# Antibody Fv variants against a Bacillales tetratrico peptide repeat group 5 domain-containing protein

Target sequence: MNTKSNFRERLNKAIALREDGRAKQDMAILKEARDLLLNMSKDHPDNAEINYQIGIAYDNSGLNNKAIPYYVKSIDQGLSGSDLQRCLFGLKACSAPLSIRIFACGGFST

Starting Fv, numbered sequentially along each chain: VH: QVQLLESGAELARPGASVKLSCKASGYTSPFIIIQWVRQRPGQGLEWIGAISIYSGITRYSQKFKGKATLTADTSSSTASMQLSSLASEDSAVYYCARGILGFAYWGQGTSVTVSS VL: DIQMTQSPSSLSASLGGKVTITCKANQDIRYAVAWYQHKPGKGPRLLIYYADYLNSGISSRFSGSGSGRDYSFSISNLEPEDAATYYCLQNYGATATFGGGTKLEIK

In silico complex, binder last:
């Protein structure tokens, strides 16, 4: 039984694909990476890291409105550390609802 | 997993104040928003306000400004709501909840009864 | 505060049927609406968030839609346990606002 190692390998491959798509500015590669992440989320619907990566994949594709609920869900599921900081920055950049931006400013403003 | 534990029922006289608490557990993220909601007997849900436990930033419904005061203790992950100048219309069940776009986690509610 | 107008205030429907409830905001809230079920003696339960996302563990019989100011919530294949009061909530602005609620009776 190797489900945990397969999970990490699958996730790392999807992240690498997303980063490649972003670097090449290739929307087809970004869509492929996003579809892999969305498929993984069916097996792991409450995983904060997967939801965070889906948010980034939508954001990298310029689909900011679709990124917002995934970013928020990852926070609600306990996203922490540097990923949380990047997630909050992404929410500000996506013009997230004022209800999010107001509460984020005091803890994470520059 | 996230759990919200609310303080016990309150019985108060008109003009008094009560302080309700909501202890959040099962999380490590510093970005936590606690929402407060009430329901008076026979009435709908009313949003009272919200507080960030980490930053202490608050927002209040216009109706509850001056009535409710929200505070937080980051070290104990506890949000509190003080209700002041209690009147009979403040008798209700008061809920705390966690979330932003959707409040997925709720306390069971705290009953406040204001009687002469 | 953003105003939310929910309709109808009550409705009655048959088992196996479908109902639709609407909420209208007095300004654009860009999908920042959630739908809750509330039964006496229990805390509210989140069903739908961000207009059309199903909360974890919630039946796909529940659905949401809408954009701008106008949002809808539907329950298909009605079951007896769907008898409850349903609320929309906007959380777009600096403050949140519940709709007035819809009491659903199953006959």
């Amino acid at each position: 039984m190797n489900t945990k190692s397969n999970f990490r390998e699958r996730l790392n491959k999807a992240i690498a694909l997303r980063e490649d798509g972003r670097a090449k500015q290739d929307m087809a590669i970004l869509k492929e990476a996003r579809d892999l992440l969305l498929n993984m989320s069916k097996d792991h619907p409450d995983n904060a890291e997967i939801n965070y990566q889906i948010g980034i994949a939508y954001d990298n594709s310029g689909l900011n409105n679709k990124a917002i609920p995934y970013y928020v869900k990852s926070i609600d599921q306990g996203l922490s550390g540097s990923d949380l900081q990047r997630c909050l920055f992404g929410l500000k950049a996506c013009s997230a609802p004022l209800s999010i931006r107001i509460f984020a400013c005091g803890g994470f403003s520059t | 997993q996230v759990q919200l534990l609310e303080s016990g029922a309150e019985l108060a006289r008109p003009g008094a104040s009560v302080k309700l608490s909501c202890k959040a557990s099962g999380y490590t993220s510093p970005f936590i928003i606690i929402q407060w909601v009430r329901q008076r007997p026979g009435q709908g849900l009313e949003w009272i306000g919200a507080i960030s436990i980490y930053s202490g930033i608050t927002r209040y419904s216009q109706k509850f400004k001056g009535k409710a005061t929200l505070t937080a203790d980051t070290s104990s992950s506890t949000a509190s709501m003080q209700l002041s100048s209690l009147a009979s219309e403040d008798s209700a069940v008061y809920y705390c909840a966690r979330g932003i776009l959707g409040f997925a986690y709720w306390g069971q509610g705290t009953s406040v009864t204001v009687s002469s | 505060d953003i105003q939310m107008t929910q309709s109808p205030s009550s409705l009655s429907a048959s088992l196996g049927g479908k109902v639709t409830i609407t909420c209208k905001a007095n300004q654009d809230i860009r999908y920042a609406v959630a739908w809750y079920q509330h039964k006496p003696g229990k805390g509210p339960r989140l069903l739908i968030y961000y207009a059309d996302y199903l909360n974890s563990g919630i039946s796909s019989r529940f659905s949401g839609s809408g954009s701008g100011r106008d949002y809808s919530f539907s329950i298909s294949n009605l079951e007896p346990e769907d008898a409850a009061t349903y609320y929309c909530l906007q959380n777009y602005g600096a403050t949140a606002t519940f709709g007035g609620g819809t009491k659903l009776e199953i006959k």

All structures and binding effects described here are computed predictions, not measurements.

## H:S29->G/H:I100->L

With H:S29->G/H:I100->L in place, the binder is predicted to underperform the starting baseline. (H: and L: mark its heavy and light chains; unprefixed residues are the target's.) H:S29 in CDR-H1 rests against G78 and hydrogen-bonds to the L79 backbone, while H:I100 in CDR-H3 meets V72 and I100. The variant has no reliable docked structure, leaving the cause open.

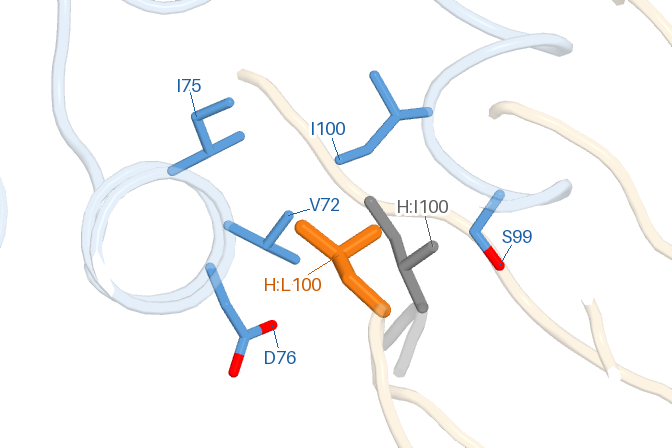
H:I100->L near V72, I75, D76 and I100, with the old side chain gray, the new one orange and target residues blue. The close-ups each come from a single predicted structure, whose polar contacts are dashed; the text goes by what most predictions agree on, which may be fewer bonds.

## H:R59->T/H:I100->E

When H:R59->T/H:I100->E is introduced, predicted binding declines. H:R59 in CDR-H2 lies against I102 and F103, which threonine may be too short to reach. Glutamate brings a charge to the nonpolar V72/I100 patch. Either could hurt, but the variant's placement is uncertain.

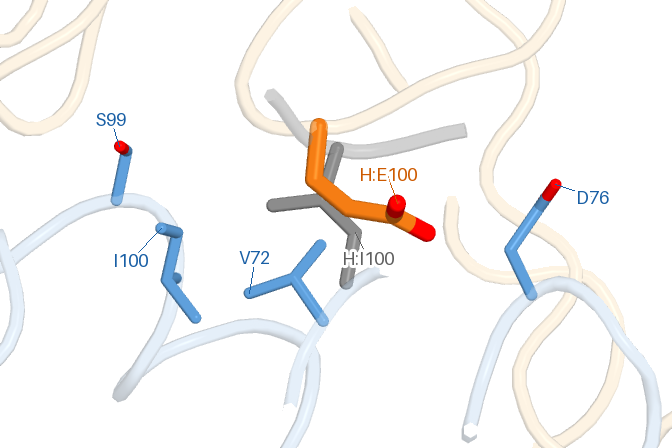
H:I100->E beside V72, D76, S99 and I100.

## L:Y53->R

The predicted effect of L:Y53->R on binding is unfavorable. The CDR-L2 tyrosine lies against P69 and Y70 on a target helix. No dependable pose emerges, but a flexible cation plausibly fits these rings less well than a flat aromatic does.

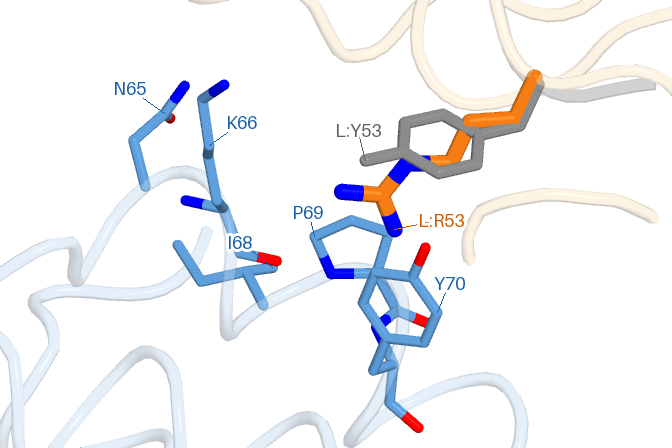
L:Y53->R overlaid on the earlier design's pose, near N65, P69 and Y70.

## H:R98->E

The modelled affinity of the H:R98->E variant comes out behind the baseline. H:R98, at the base of CDR-H3, only grazes I75 and D76. Reversing its charge may repel D76 or unsettle the loop, though the complex is too uncertain to tell.

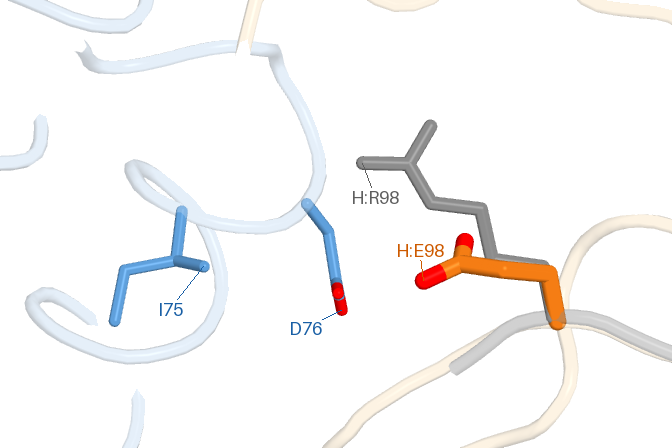
H:R98->E overlaid on the earlier design's pose, beside I75 and D76.

## H:S29->G

Predicted binding with H:S29->G alone: about steady. The G78 contact and L79 hydrogen bond disappear, while H:Y27 takes over at G78. The serine seems dispensable, so the earlier decline with H:S29->G/H:I100->L probably reflects the leucine or the pairing. The baseline is unchanged.

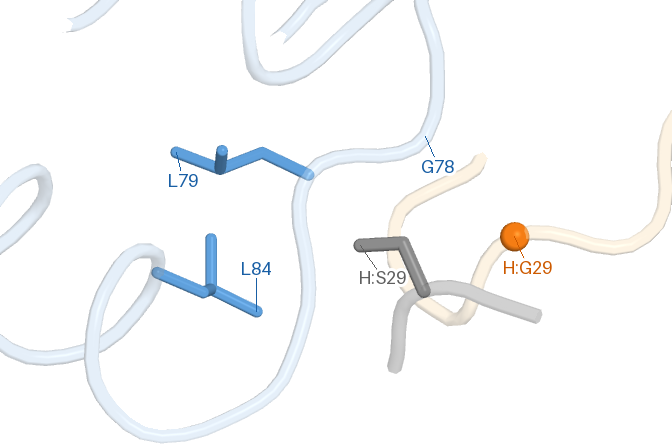
H:S29->G near G78, L79 and L84.

## H:R59->D/H:I100->Y

H:R59->D/H:I100->Y yields a looser predicted binder. Aspartate puts a short, charged group where arginine covers I102 and F103, and tyrosine may be too bulky beside V72 and I100. The binding mode is unresolved, and neither substitution can be singled out.

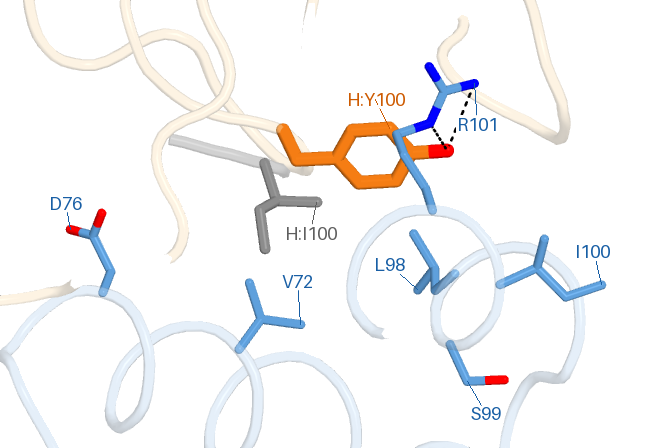
H:I100->Y among V72, D76, S99 and I100.

## H:S52->Q

With H:S52->Q in place, the binder is predicted to outperform the baseline. This CDR-H2 position contacts F103 before and after, while H:A50 loses F103 and H:L101 loses P69. Longer glutamine may cover the ring better, although the contacts alone do not explain the gain. This variant becomes the baseline.

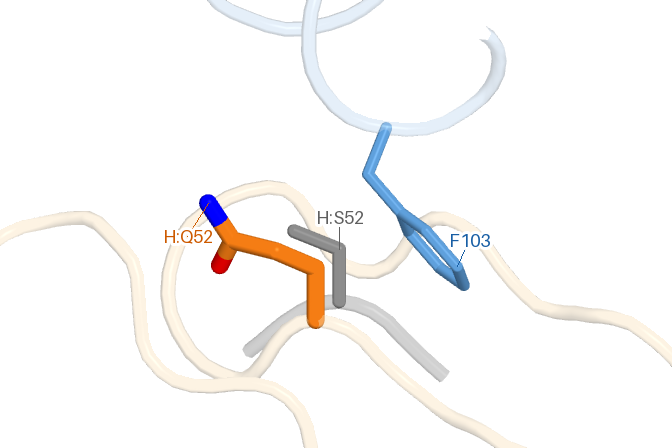
H:S52->Q against F103.

## H:G99->M/L:Y92->M

When H:G99->M/L:Y92->M is introduced, predicted binding declines sharply. H:G99 in CDR-H3 brushes D76, perhaps with little room for a side chain. L:Y92 in CDR-L3 sits against P97 and forms backbone hydrogen bonds with L98 and S99. Methionine could keep those bonds but lacks the ring. With no trustworthy pose, both substitutions remain suspects.

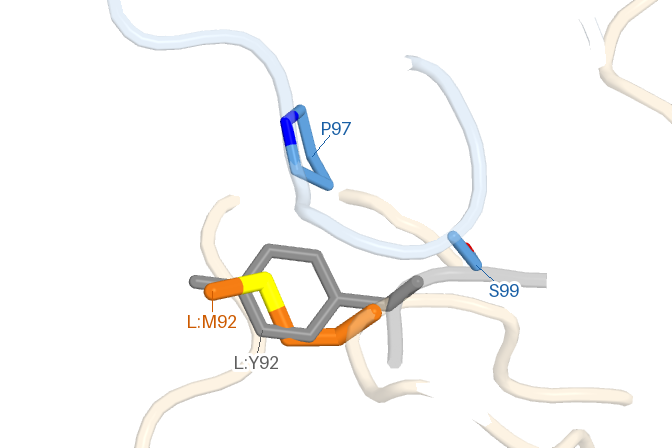
L:Y92->M beside P97 and S99.

## H:S29->P/L:Y50->E

The predicted effect of H:S29->P/L:Y50->E is strongly unfavorable. H:S29 now only skims L79 and L84, but proline could distort its loop. L:Y50 in CDR-L2 hydrogen-bonds to N65 and covers N65, I68 and P69, a partly nonpolar surface that may suit glutamate poorly. The variant does not dock convincingly, so both explanations are tentative.

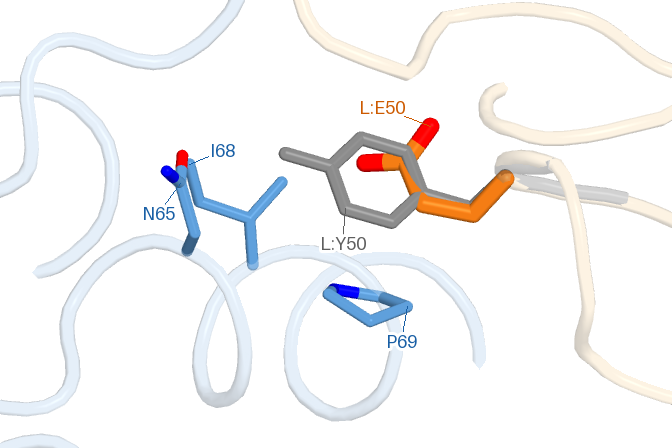
L:Y50->E overlaid on the earlier design's pose, near N65, I68 and P69.

## H:I57->T/L:Y50->F

The modelled affinity of the H:I57->T/L:Y50->F variant comes out roughly even, and the baseline stays. Threonine in CDR-H2 keeps F103 but gives up G106. Phenylalanine keeps I68 and P69 while losing N65, hydrogen bond included. Unless the substitutions offset each other, the ring at L:50 appears to matter more than its hydroxyl.

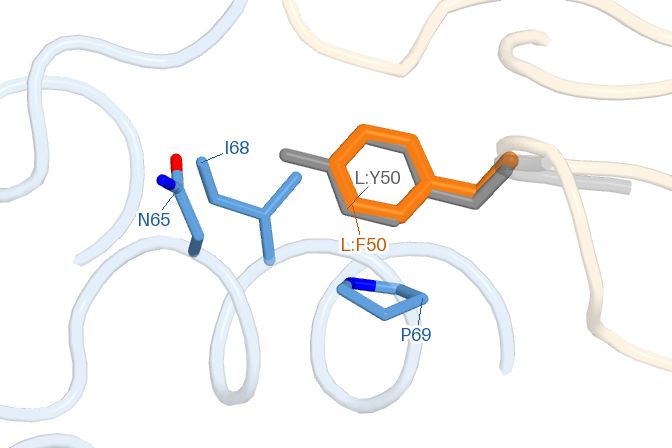
L:Y50->F beside N65, I68 and P69.

## H:F31->I/H:G102->N

Predicted binding with H:F31->I/H:G102->N: improved. In CDR-H1, isoleucine retains phenylalanine's contacts with I75, L84, L88 and A104 but releases I100 and F103. H:102 in CDR-H3 merely skirts D76 as either residue.

Nearby, H:P30 gains S80, H:A50 regains F103, and H:I100 moves from V72 to I75. A smaller side chain may let the loops settle closer around this hydrophobic pocket, though its effect is not isolated. Both substitutions enter the baseline.

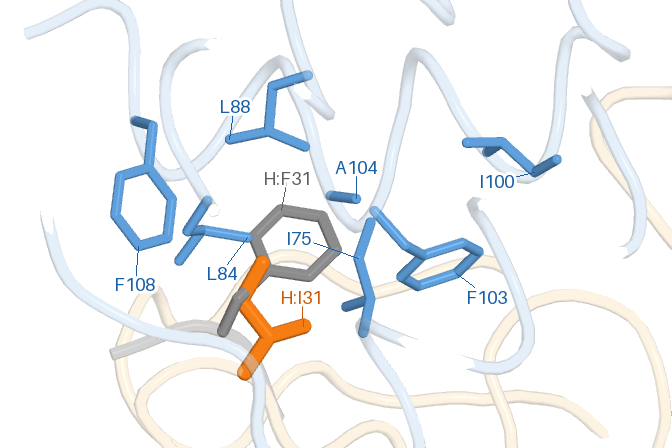
H:F31->I among I75, L84, L88, F103 and A104.

## H:G99->Q/L:Y49->H

H:G99->Q/L:Y49->H yields a much looser predicted binder. The framework residue L:Y49 touches P69, and histidine offers a smaller, more polar ring. No reliable complex is obtained. Both variants that enlarge H:G99 fare very poorly, hinting at tight space near D76, but each carries another substitution.

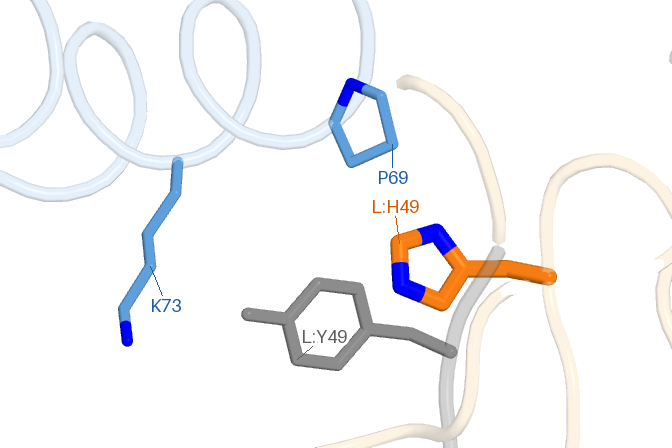
L:Y49->H near P69 and K73.

## H:I100->L/H:N102->G

With H:I100->L/H:N102->G in place, the binder is predicted to outperform the baseline. H:I100 contacts I75, D76 and I100, with a backbone hydrogen bond to D76; leucine instead meets I100 and F103. The restored glycine has no persistent contact. H:L101 trades P97 for P69, L:Y49 leaves P69, and L:S56 loses a hydrogen bond to K73.

Leucine appeared earlier in a weaker-ranked variant, so context probably matters: it may now use space beside I100 and F103 vacated by H:F31. The reversion could also contribute. Both substitutions are carried forward.

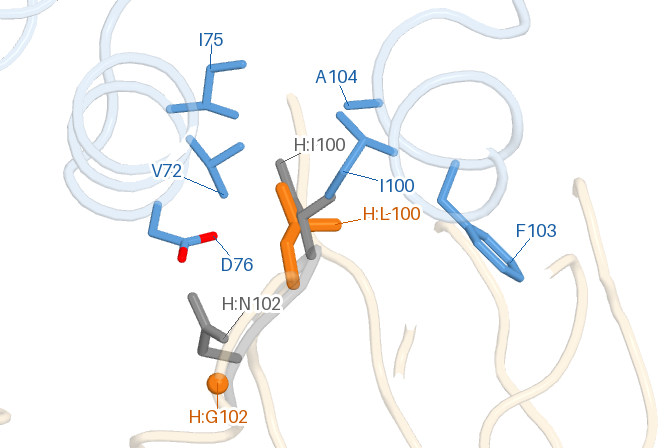
H:I100->L/H:N102->G near V72, I75, D76, I100 and F103.

## L:A32->Y/L:Y53->K

When L:A32->Y/L:Y53->K is introduced, predicted binding declines steeply. L:A32 in CDR-L1 only grazes P97, whereas tyrosine reaches P97 and I100. Lysine keeps Y70 and hydrogen-bonds to it, but loses P69.

The backbones of H:L100 and H:L101 gain hydrogen bonds to D76, and L:Y49 reaches K73. However, H:L101 loses I100, H:Q52 loses F103 and H:P30 loses S80. The new contacts apparently cannot make up for the disturbed packing.

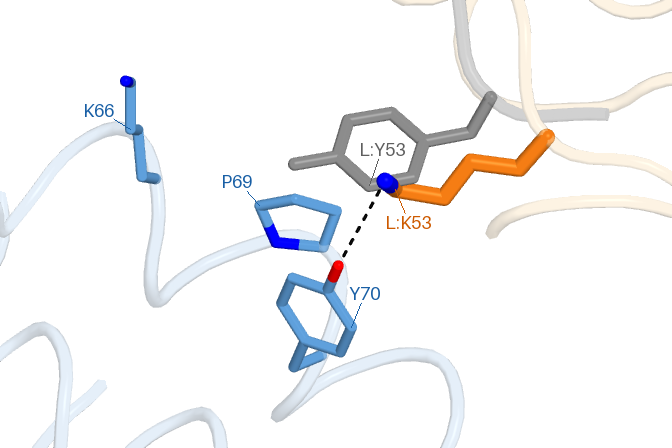
L:Y53->K beside K66, P69 and Y70.

## L:G93->A

The predicted effect of L:G93->A is essentially null. This CDR-L3 position keeps its backbone hydrogen bond with S99, and the added methyl finds no new partner. The baseline retains glycine.

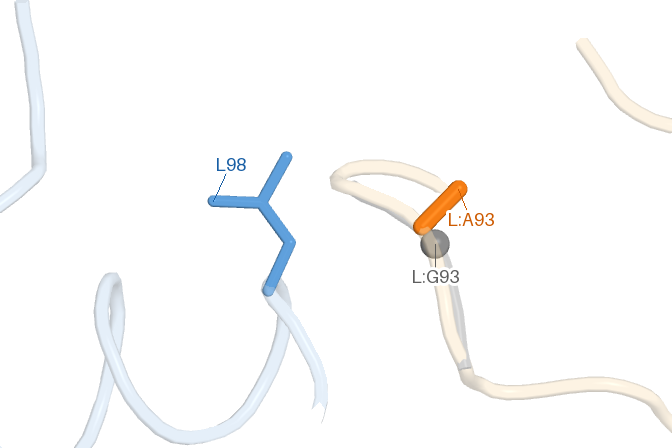
L:G93->A beside L98.

## L:G93->S

The modelled affinity of the L:G93->S variant comes out about even. Serine only brushes L98 and S99, and the backbone hydrogen bond drops out. That bond seems expendable, perhaps because L:N91 and L:Y92 also hold S99. Glycine stays.

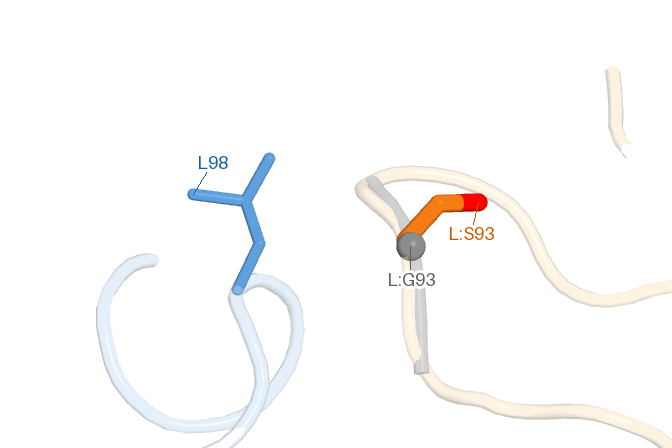
L:G93->S beside L98.

## H:I31->L

Predicted binding with H:I31->L: worsened. Isoleucine reaches I75, L84, L88, A104 and F108, while leucine keeps only I75 and A104. A new contact between L:A32 and P97 does not compensate. Since the residues are isomers, the pocket appears sensitive to where the side chain branches.

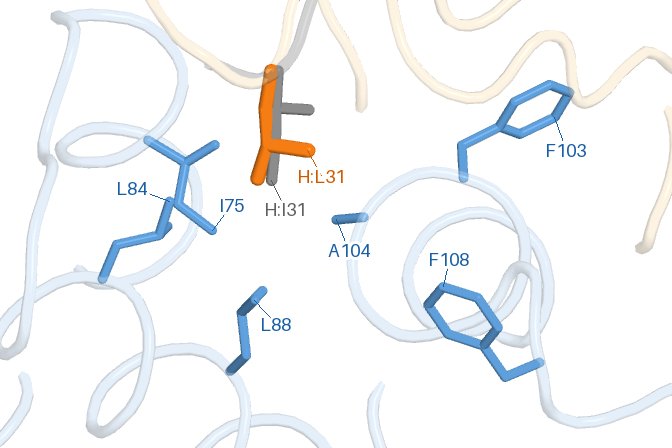
H:I31->L among I75, L84, L88, A104 and F108.

## L:A32->Y/L:G93->A

L:A32->Y/L:G93->A yields a looser predicted binder. Tyrosine reaches I68, P97 and I100, while L:A93 only skims S99. L:R30 gains a hydrogen bond to N65 and L:A94 meets L98, but L:Y31 leaves N65, L:Y50 loses its hydrogen bond there, and H:L101 again loses I100.

Because L:G93->A is neutral alone, tyrosine is the likelier cause. In both variants containing it, the ring seems to displace H:L101 from I100.

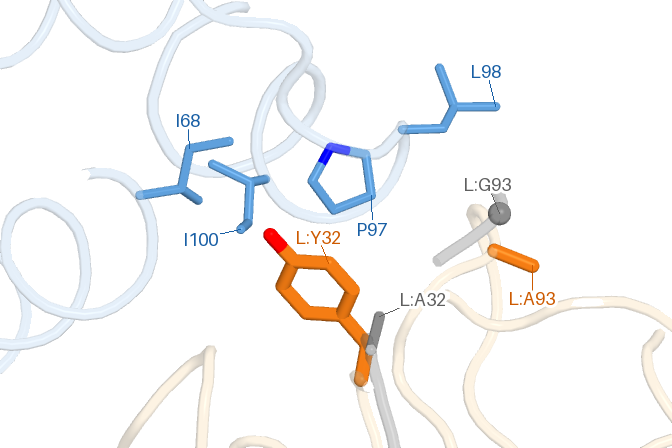
L:A32->Y/L:G93->A near I68, P97, L98 and I100.

## Final design and target preferences

The best design carries H:F31->I/H:S52->Q/H:I100->L. It is predicted to bind far better than the starting Fv, with a confidently modelled interface.

Final sequence: VH: QVQLLESGAELARPGASVKLSCKASGYTSPIIIIQWVRQRPGQGLEWIGAIQIYSGITRYSQKFKGKATLTADTSSSTASMQLSSLASEDSAVYYCARGLLGFAYWGQGTSVTVSS VL: DIQMTQSPSSLSASLGGKVTITCKANQDIRYAVAWYQHKPGKGPRLLIYYADYLNSGISSRFSGSGSGRDYSFSISNLEPEDAATYYCLQNYGATATFGGGTKLEIK

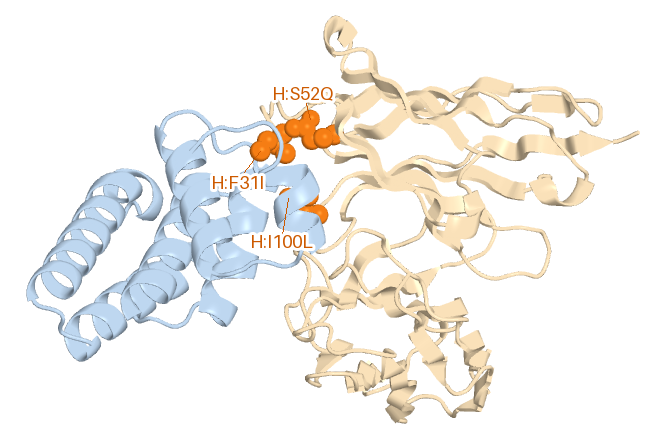
The final complex, with the target pale blue, the binder pale orange and side chains that differ from the start as orange spheres.

The predictions favor well-fitted hydrophobic side chains over extra bulk or hydrogen bonds. The pocket formed by I75, L84, L88, A104 and F108 prefers isoleucine to leucine at H:31. Alongside that isoleucine, H:L100 covers I100 and F103, and H:L101 spans P69, V72 and I100. F103 is further enclosed by H:I33, H:A50, H:Q52, H:I57 and H:R59, with glutamine favored over serine at H:52.

On the light chain, the predictions favor aromatic rings at L:50 and L:53 against I68, P69 and Y70. L:Y92 covers P97, and the CDR-L3 backbone pairs with L98 and S99. Some small changes are tolerated, including glycine at H:29 and alanine or serine at L:93.

The clearest things to avoid are glutamate at H:98 and arginine at L:53, each unfavorable alone. Evidence from paired substitutions also argues against enlarging L:A32 or H:G99, shortening H:R59, replacing L:Y49 or L:Y92, and placing glutamate or tyrosine at H:100, glutamate at L:50 or proline at H:29.